The starting design is an 84-residue minibinder that lays its first strand alongside a strand of its target, the UPF0102 protein BWY60_00855 from the Terrabacteria group. The face of the binder's sheet rests against a target helix.

Target: MKTSAKLLGTIGEQKSCDYLTEDGYEILEKNYRCKFGEIDIIAKKGGLIIFIEVKTRSKNNFCEPEESVNDFKIRHIRNCANYYIQQKELGDYEFNFDVISIIVKDKTMSLKHFRNCNI

Starting binder: EFFTLEEMTEYFKEQGQLFAVMIILDPEDPDKSYIELIIFDKDPNGELAFMADRRIAYDPKTKTFSKEQVKEALEEYRKEKAAQ

Backbone model:
């Protein structure tokens, strides 16, 4: 079976939300968009809000997710997160940027959650 | 009692069902890691979609999966689908 880019994106987002929910997070937003950009998932656990980038790759070529995120995307995510924080008046929370990496090879997939990435 | 991935692939082919195996890893807490069976089917638009998942037991020494849990997951999916 050959997995399409659309299916990979859907799997990535849905499985990421399921994983986060089981780990005790509340999903606040999926595919949040604002004038500065887009954030794949915004979630909360206690006094911590995390802004999550979901990365899905279909090849065996793997590298650390934070090494593959370019400066322009980082700025857009940061600006979008700041806008969200302001609009929802979340100044009393702590914030992290996380990456969820999904690697697909044949009939196997792996999901890894990298916490507190330097974005 | 257990499928290899190859045996599991043949089983699902015989069942006419598409599947994948997903490994959920937490690099900061490896004890939270687990394995899921992922079931694919066509959605109402005829597009291949993720339709169901279920945790299944995996033996990392033999790289095999519990036959009982795999079969139960497929039966539960089919029961849910038939009830729709």
């Amino acid at each position: 079976m050959k997995t399409s880019a659309k299916l990979l994106g859907t799997i990535g987002e849905q499985k990421s939300c399921d994983y986060l929910t089981e780990d005790g997070y509340e999903i606040l937003e999926k595919n949040y968009r604002c004038k500065f950009g887009e954030i794949d998932i915004i979630a909360k656990k206690g006094g911590l809000i995390i802004f999550i980038e979901v990365k899905t790759r279909s090849k065996n070529n793997f590298c650390e997710p934070e090494e593959s995120v370019n400066d322009f995307k980082i700025r857009h995510i940061r600006n979008c997160a700041n806008y969200y924080i302001q609009q929802k008046e979340l100044g009393d929370y702590e914030f992290n940027f996380d990456v969820i990496s999904i690697i697909v090879k044949d009939k196997t997939m792996s999901l890894k959650h990298f916490r507190n990435c330097n974005i | 009692e257990f499928f290899t991935l190859e045996e599991m692939t043949e089983y699902f082919k015989e069942q006419g069902q598409l599947f994948a195996v997903m490994i959920i890893l937490d690099p900061e807490d490896p004890d939270k890691s687990y394995i899921e069976l992922i079931i694919f089917d066509k959605d109402p638009n005829g597009e291949l979609a993720f339709m169901a998942d279920r945790r299944i037991a995996y033996d990392p020494k033999t790289k095999t999966f519990s036959k009982e849990q795999v079969k139960e997951a497929l039966e539960e999916y089919r029961k849910e689908k038939a009830a729709q």

Binder residues Val21, Ile23 and Leu25 make backbone hydrogen bonds along the target's stretch from Lys107 to His113. Nonpolar side chains cover the target's Leu7, Ile11 and Tyr19, while salt bridges reach its Lys15 and Glu22, among others. All structures here, and every verdict on binding, come from computation rather than measurement.

## M22K

Q: Binder Met22, on the first strand, packs against the target's Lys15 and Met109. Evaluate M22K: is the predicted binder better, worse or equivalent?

A: Far worse, with no reliable pose to read contacts from. The likely problem is a positive charge placed in a largely nonpolar seam, beside the target's own Lys15. Met22 stays.

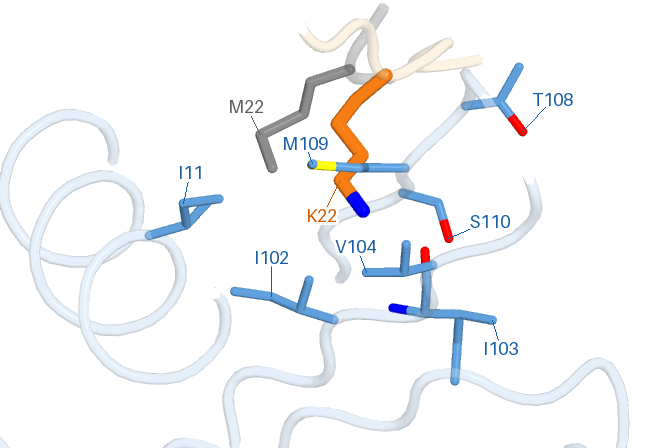
M22K laid onto the earlier design's pose near target Ile11, Ile102 and Met109, with the old side chain gray, the new one orange and target residues blue. Only one of the repeated predictions is pictured each time, with dashes for its possible hydrogen bonds; only those that persist from model to model count as bonds in the text.

## A20M

Q: Ala20, on the same binder strand, only grazes target Lys107 and Met109. Consider A20M. Does it raise, lower or preserve predicted binding?

A: It raises it. Met20 packs against target Leu8, Lys107, Thr108 and Met109, probably filling space that alanine leaves empty. Although the hydrogen bond from binder Leu25 to target His113 is lost, this mutant becomes the working design.

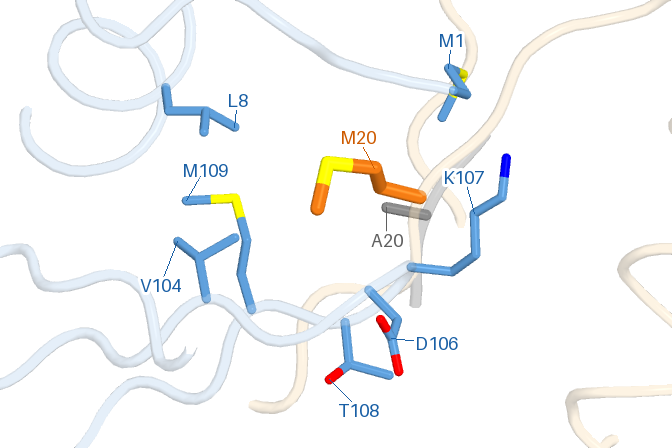
A20M among target Leu8, Lys107, Thr108 and Met109.

## K63E

Q: Binder Lys63 sits in a loop with no lasting target contact. Is K63E expected to improve binding, or is it a liability?

A: Neither; it's predicted to be neutral. Glu63 makes no steady contact either, which plausibly explains why reversing the charge matters so little. Lys63 stays.

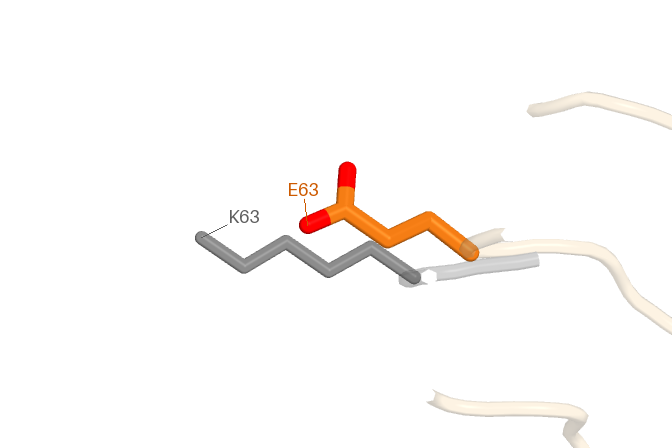
K63E, with no target residue close enough to draw.

## K32E/I38V

Q: Binder loop residue Lys32 forms a salt bridge with target Asp23 and lies near Lys45, while Ile38, on the second strand, brushes target Lys15. Does K32E/I38V gain or lose predicted affinity against the working design?

A: It loses affinity. Glu32 has no steady contact, and Val38 still just brushes Lys15. The missing salt bridge or the smaller side chain could be responsible; this mutant cannot separate them. Neither replacement is kept.

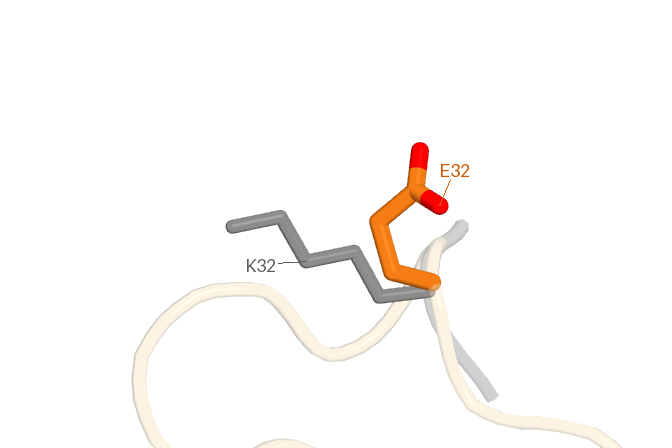
K32E, with the old binder laid onto the new pose and no target residue close enough to draw.

## I23K

Q: Binder Ile23 packs against target Thr108 and Ser110, and its backbone bonds to Met109 and Leu111. Tighter or looser predicted binding after I23K?

A: Tighter. Lys23 keeps the same partners, so the contacts don't explain the gain. Neighboring side chains on a strand point in opposite directions, which may be why lysine suits this spot, beside polar residues, and not position 22. I23K joins the working design.

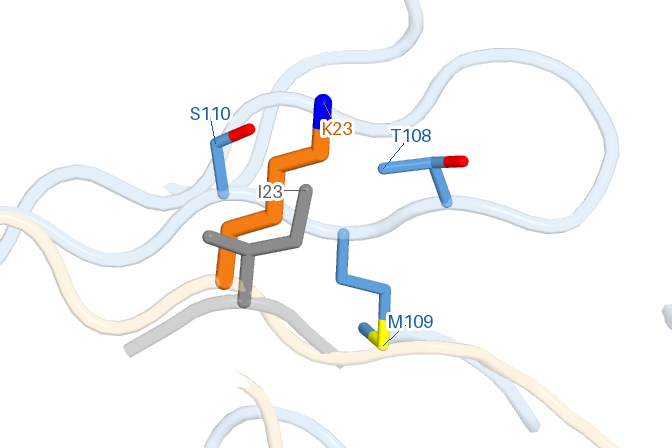
I23K beside target Thr108, Met109 and Ser110.

## M20S/I24L

Q: Binder Met20 nestles against target Leu8 and Lys107 through Met109, and Ile24 packs against Tyr19 and Leu111. Evaluate M20S/I24L: better, worse or equivalent in the prediction?

A: Far worse. Ser20 trades methionine's packing for a hydrogen bond to the Lys107 backbone, while Leu24 keeps isoleucine's partners. Lost bulk at position 20 would fit the earlier gain from A20M, but I24L may contribute too. Both are dropped.

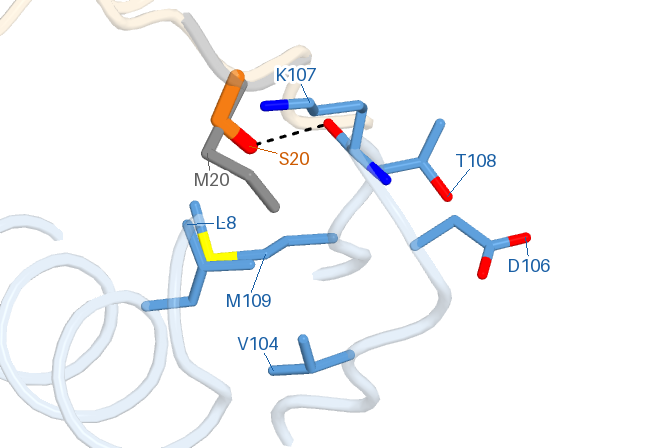
M20S near target Leu8, Lys107, Thr108 and Met109.

## I38V

Q: In the current working design, binder Ile38 packs against target Lys15. Consider I38V alone. Does it raise, lower or preserve computed binding?

A: It lowers it. Val38, one carbon smaller, no longer holds a steady contact, suggesting that isoleucine's reach toward the helix matters. This may also account for some of the K32E/I38V loss. Ile38 stays.

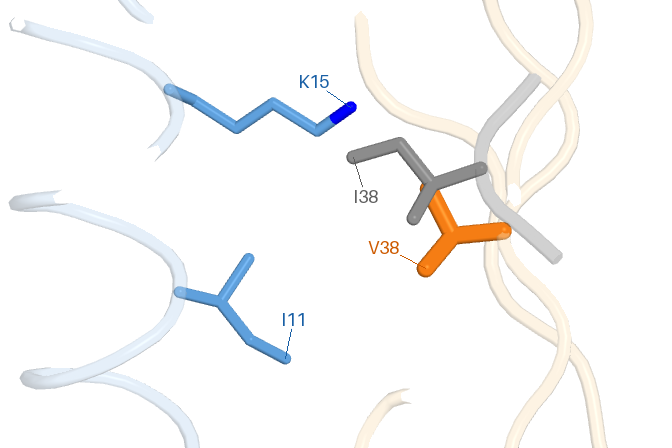
I38V facing target Ile11 and Lys15.

## F40H

Q: Phe40, on the binder's second strand, covers target Thr3, Leu7 and Ile11. Is F40H predicted to improve binding, or is it a liability?

A: It's a predicted liability. His40 touches only Ile11. A smaller, more polar ring is probably a poorer cover for this mostly nonpolar patch, and Phe40 is retained.

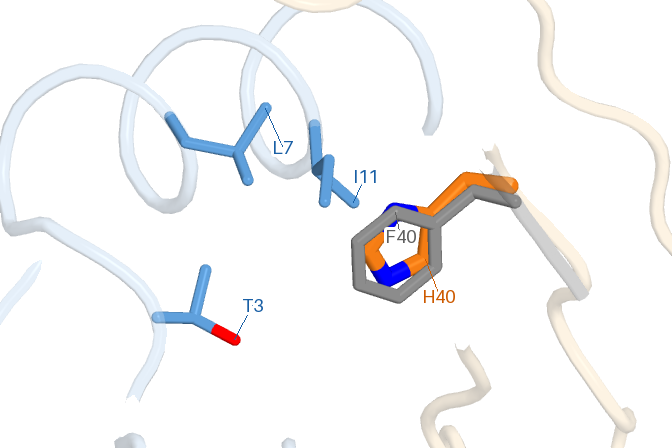
F40H beside target Thr3, Leu7 and Ile11.

## E36D/D53F

Q: Binder Glu36 and Asp53, on the second and third strands, both form salt bridges with target Lys15. Each also has an acidic target neighbor, Glu22 and Asp18 respectively. Does E36D/D53F gain or lose modelled affinity?

A: Neither; modelled affinity is conserved. Asp36 keeps its bridge but now lies near Asp18, and Phe53 packs against Gln14, Lys15 and Asp18. New packing may offset the bridge lost at position 53. The working design is unchanged.

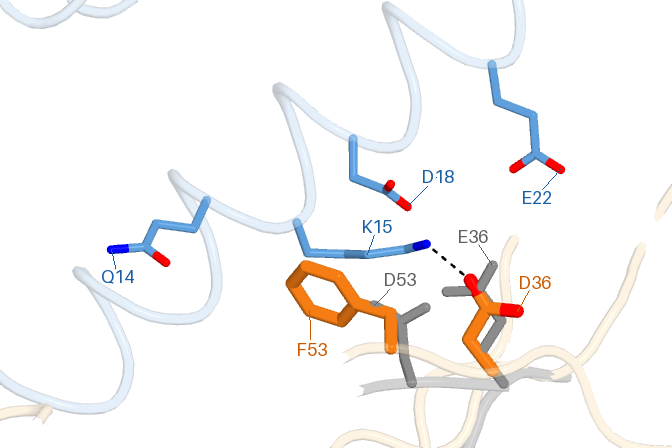
D53F and E36D around target Gln14, Lys15, Asp18 and Glu22.

## K42Q/D53S

Q: Binder Lys42, on the second strand, packs against target Leu7, while Asp53 pairs with Lys15 close to the like-charged Asp18. Tighter or looser predicted binding after K42Q/D53S?

A: Tighter. Gln42 still meets Leu7, Ser53 hydrogen-bonds to Lys15, and binder Ile38 picks up target Ile11. Serine may help by holding Lys15 without repelling Asp18, or glutamine by removing a charge beside Leu7. Neither can be credited alone, and both enter the working design.

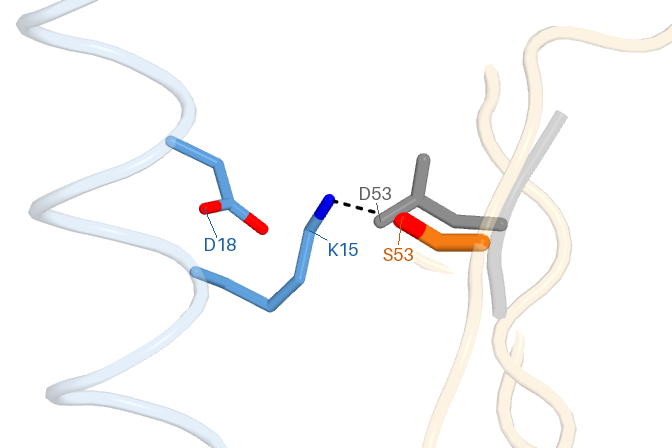
D53S near target Lys15 and Asp18.

## L5I

Q: Leu5, in the binder's first helix, lightly touches target Lys107 and Thr108. Evaluate L5I: is the modelled binder better, worse or equivalent?

A: Equivalent. Ile5 just grazes Lys107. Such a marginal contact probably cares little where the side chain branches, and Leu5 remains.

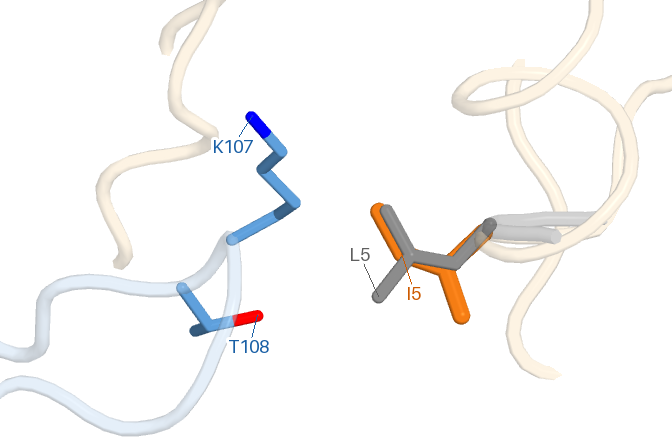
L5I near target Lys107 and Thr108.

## E47D/F65Y

Q: In the binder's loops, Glu47 forms a salt bridge with target Lys6, and Phe65 has no steady target partner. Consider E47D/F65Y. Does it raise, lower or preserve predicted binding?

A: It preserves it. Asp47 keeps the bridge and Tyr65 finds no lasting contact, so both replacements appear conservative, though some packing slips elsewhere. Neither is adopted.

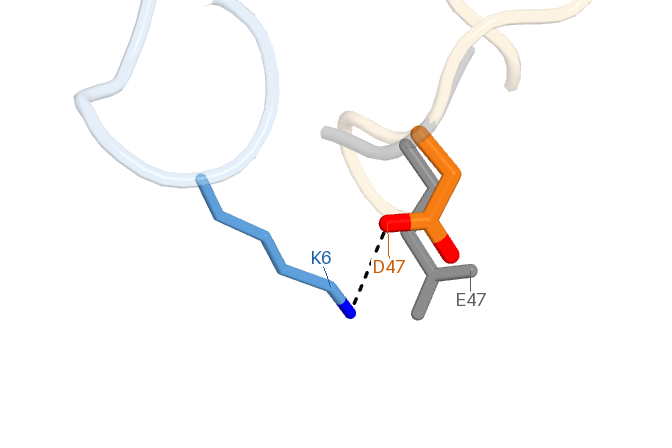
E47D beside target Lys6.

## E47D

Q: Now only binder Glu47, the partner of target Lys6, is shortened. Is E47D expected to improve binding, or is it a liability?

A: Neither; the prediction is neutral. The salt bridge survives, presumably because a loop and a flexible lysine can accommodate a shorter acid. Binder Phe40 loses touch with target Thr3 and Leu7 without evident cost. Glu47 stays.

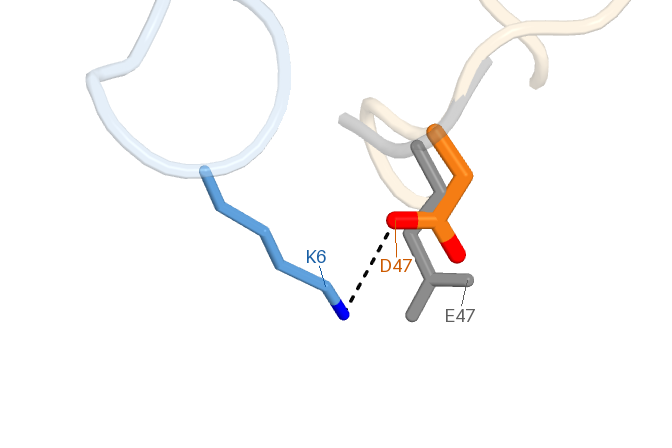
E47D and target Lys6.

## E47Q

Q: Glutamine matches binder Glu47 in size but lacks the charge that pairs with target Lys6. Does E47Q gain or lose predicted affinity?

A: Neither; affinity is predicted to hold. Gln47 only skims Lys6 and Leu7. The salt bridge therefore seems to add little, as is common where water competes for the charges. The working design keeps Glu47.

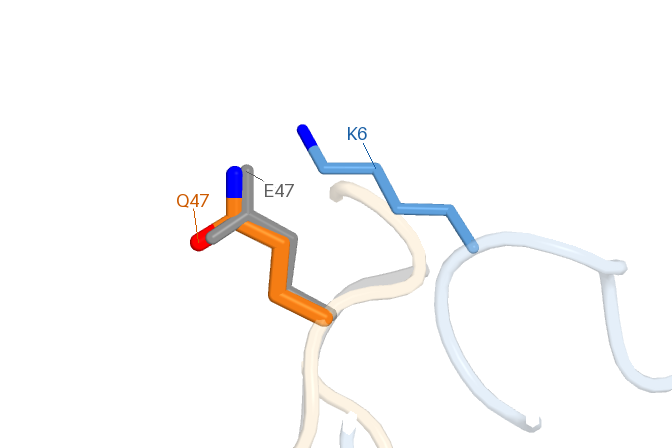
E47Q next to target Lys6.

## F40P

Q: The ring of binder Phe40 lies over target Thr3, Leu7 and Ile11. Tighter or looser computed binding after F40P?

A: Looser. Pro40 reaches only Ile11, and binder Ser53 loses its hydrogen bond to Lys15. Like histidine, proline probably supplies too little nonpolar surface, and its missing backbone NH may also disturb the strand. Phe40 stays.

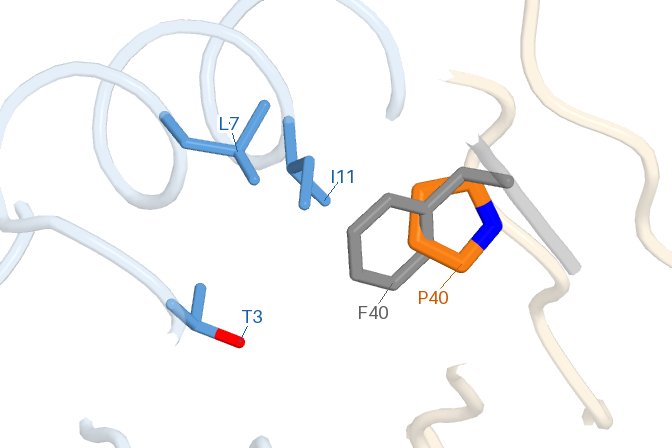
F40P near target Thr3, Leu7 and Ile11.

## F19L

Q: Phe19, at the start of the binder's first strand, packs against target Lys107. Evaluate F19L: better, worse or equivalent in the prediction?

A: Far worse. Leu19 scarcely reaches Lys107, and binder Ile38 loses its packing against Ile11 and Lys15. The aromatic ring may both support the lysine's long chain and help seat the sheet. The replacement is discarded.

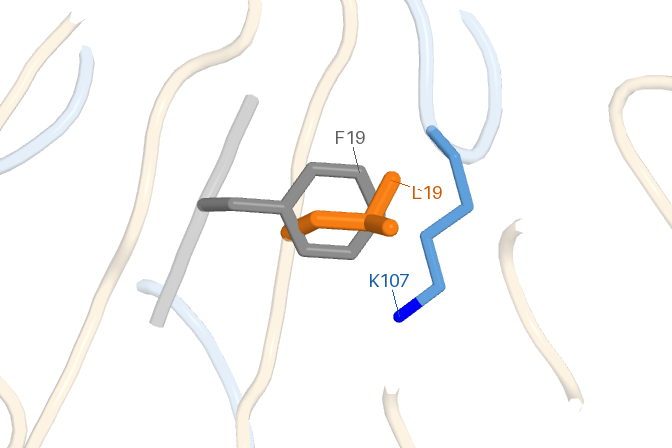
F19L beside target Lys107.

## E36D

Q: Binder Glu36 forms a salt bridge with target Lys15 and sits near Glu22. Consider E36D alone. Does it raise, lower or preserve modelled binding?

A: It preserves it. Asp36 has the same attractive and repulsive neighbors, so side-chain length seems unimportant here. Glu36 remains.

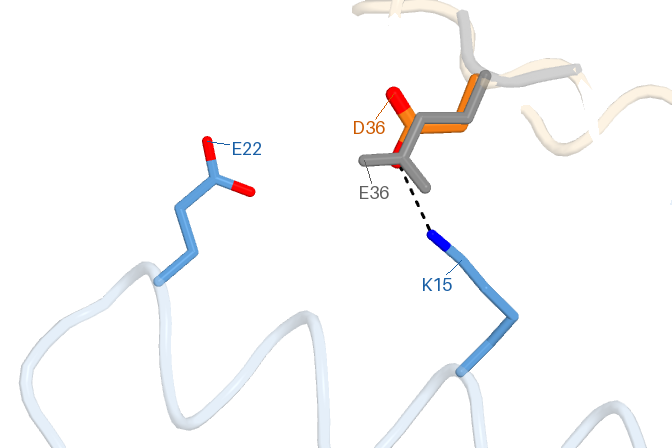
E36D with target Lys15 and Glu22.

## L48M

Q: Binder loop residue Leu48 packs against target Leu7, Thr10 and Ile11. Is L48M predicted to improve binding, or is it a liability?

A: Neither; it's predicted to be neutral. Met48 lets go of Thr10 but still covers Leu7 and Ile11, which is probably enough. Leu48 stays.

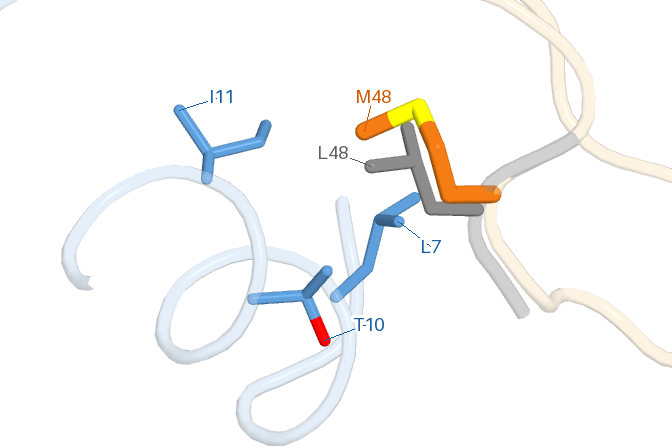
L48M against target Leu7, Thr10 and Ile11.

## What the target wants

The best design carries A20M/I23K/K42Q/D53S. Its modelled interface is confident, and its predicted binding is far better than the starting design's.

Final binder: EFFTLEEMTEYFKEQGQLFMVMKILDPEDPDKSYIELIIFDQDPNGELAFMASRRIAYDPKTKTFSKEQVKEALEEYRKEKAAQ

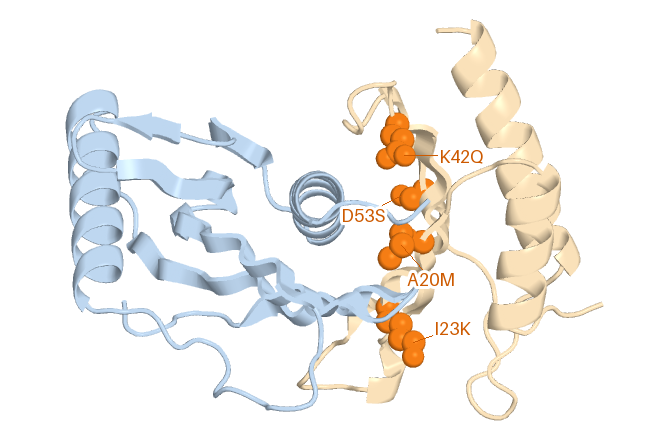
The whole final complex, with the target pale blue, the binder pale orange and the side chains that differ from the start as orange spheres.

The predictions favor a binder that extends the target's sheet, with the backbones of binder residues 21, 23 and 25 bonded to target Lys107, Met109 and Leu111. Along that strand, they favor an aromatic Phe19 against Lys107, a long nonpolar Met20 reaching Leu8, and an uncharged Met22 among Ile102, Met109 and Leu111. Ile24 covers target Tyr19, and position 23 does better with lysine than isoleucine.

Against the target helix, they favor substantial nonpolar side chains: Ile38 on Ile11 and Lys15, Phe40 on Leu7 and Ile11, and leucine or methionine at 48. Either acid serves at binder position 36, opposite Lys15. Neutral, polar Gln42 and Ser53 are favored as a pair, while the salt bridge to target Lys6 looks optional.

The changes to avoid, by these predictions, are a positive charge at binder position 22, smaller side chains at 19, 38 or 40, and the M20S/I24L combination.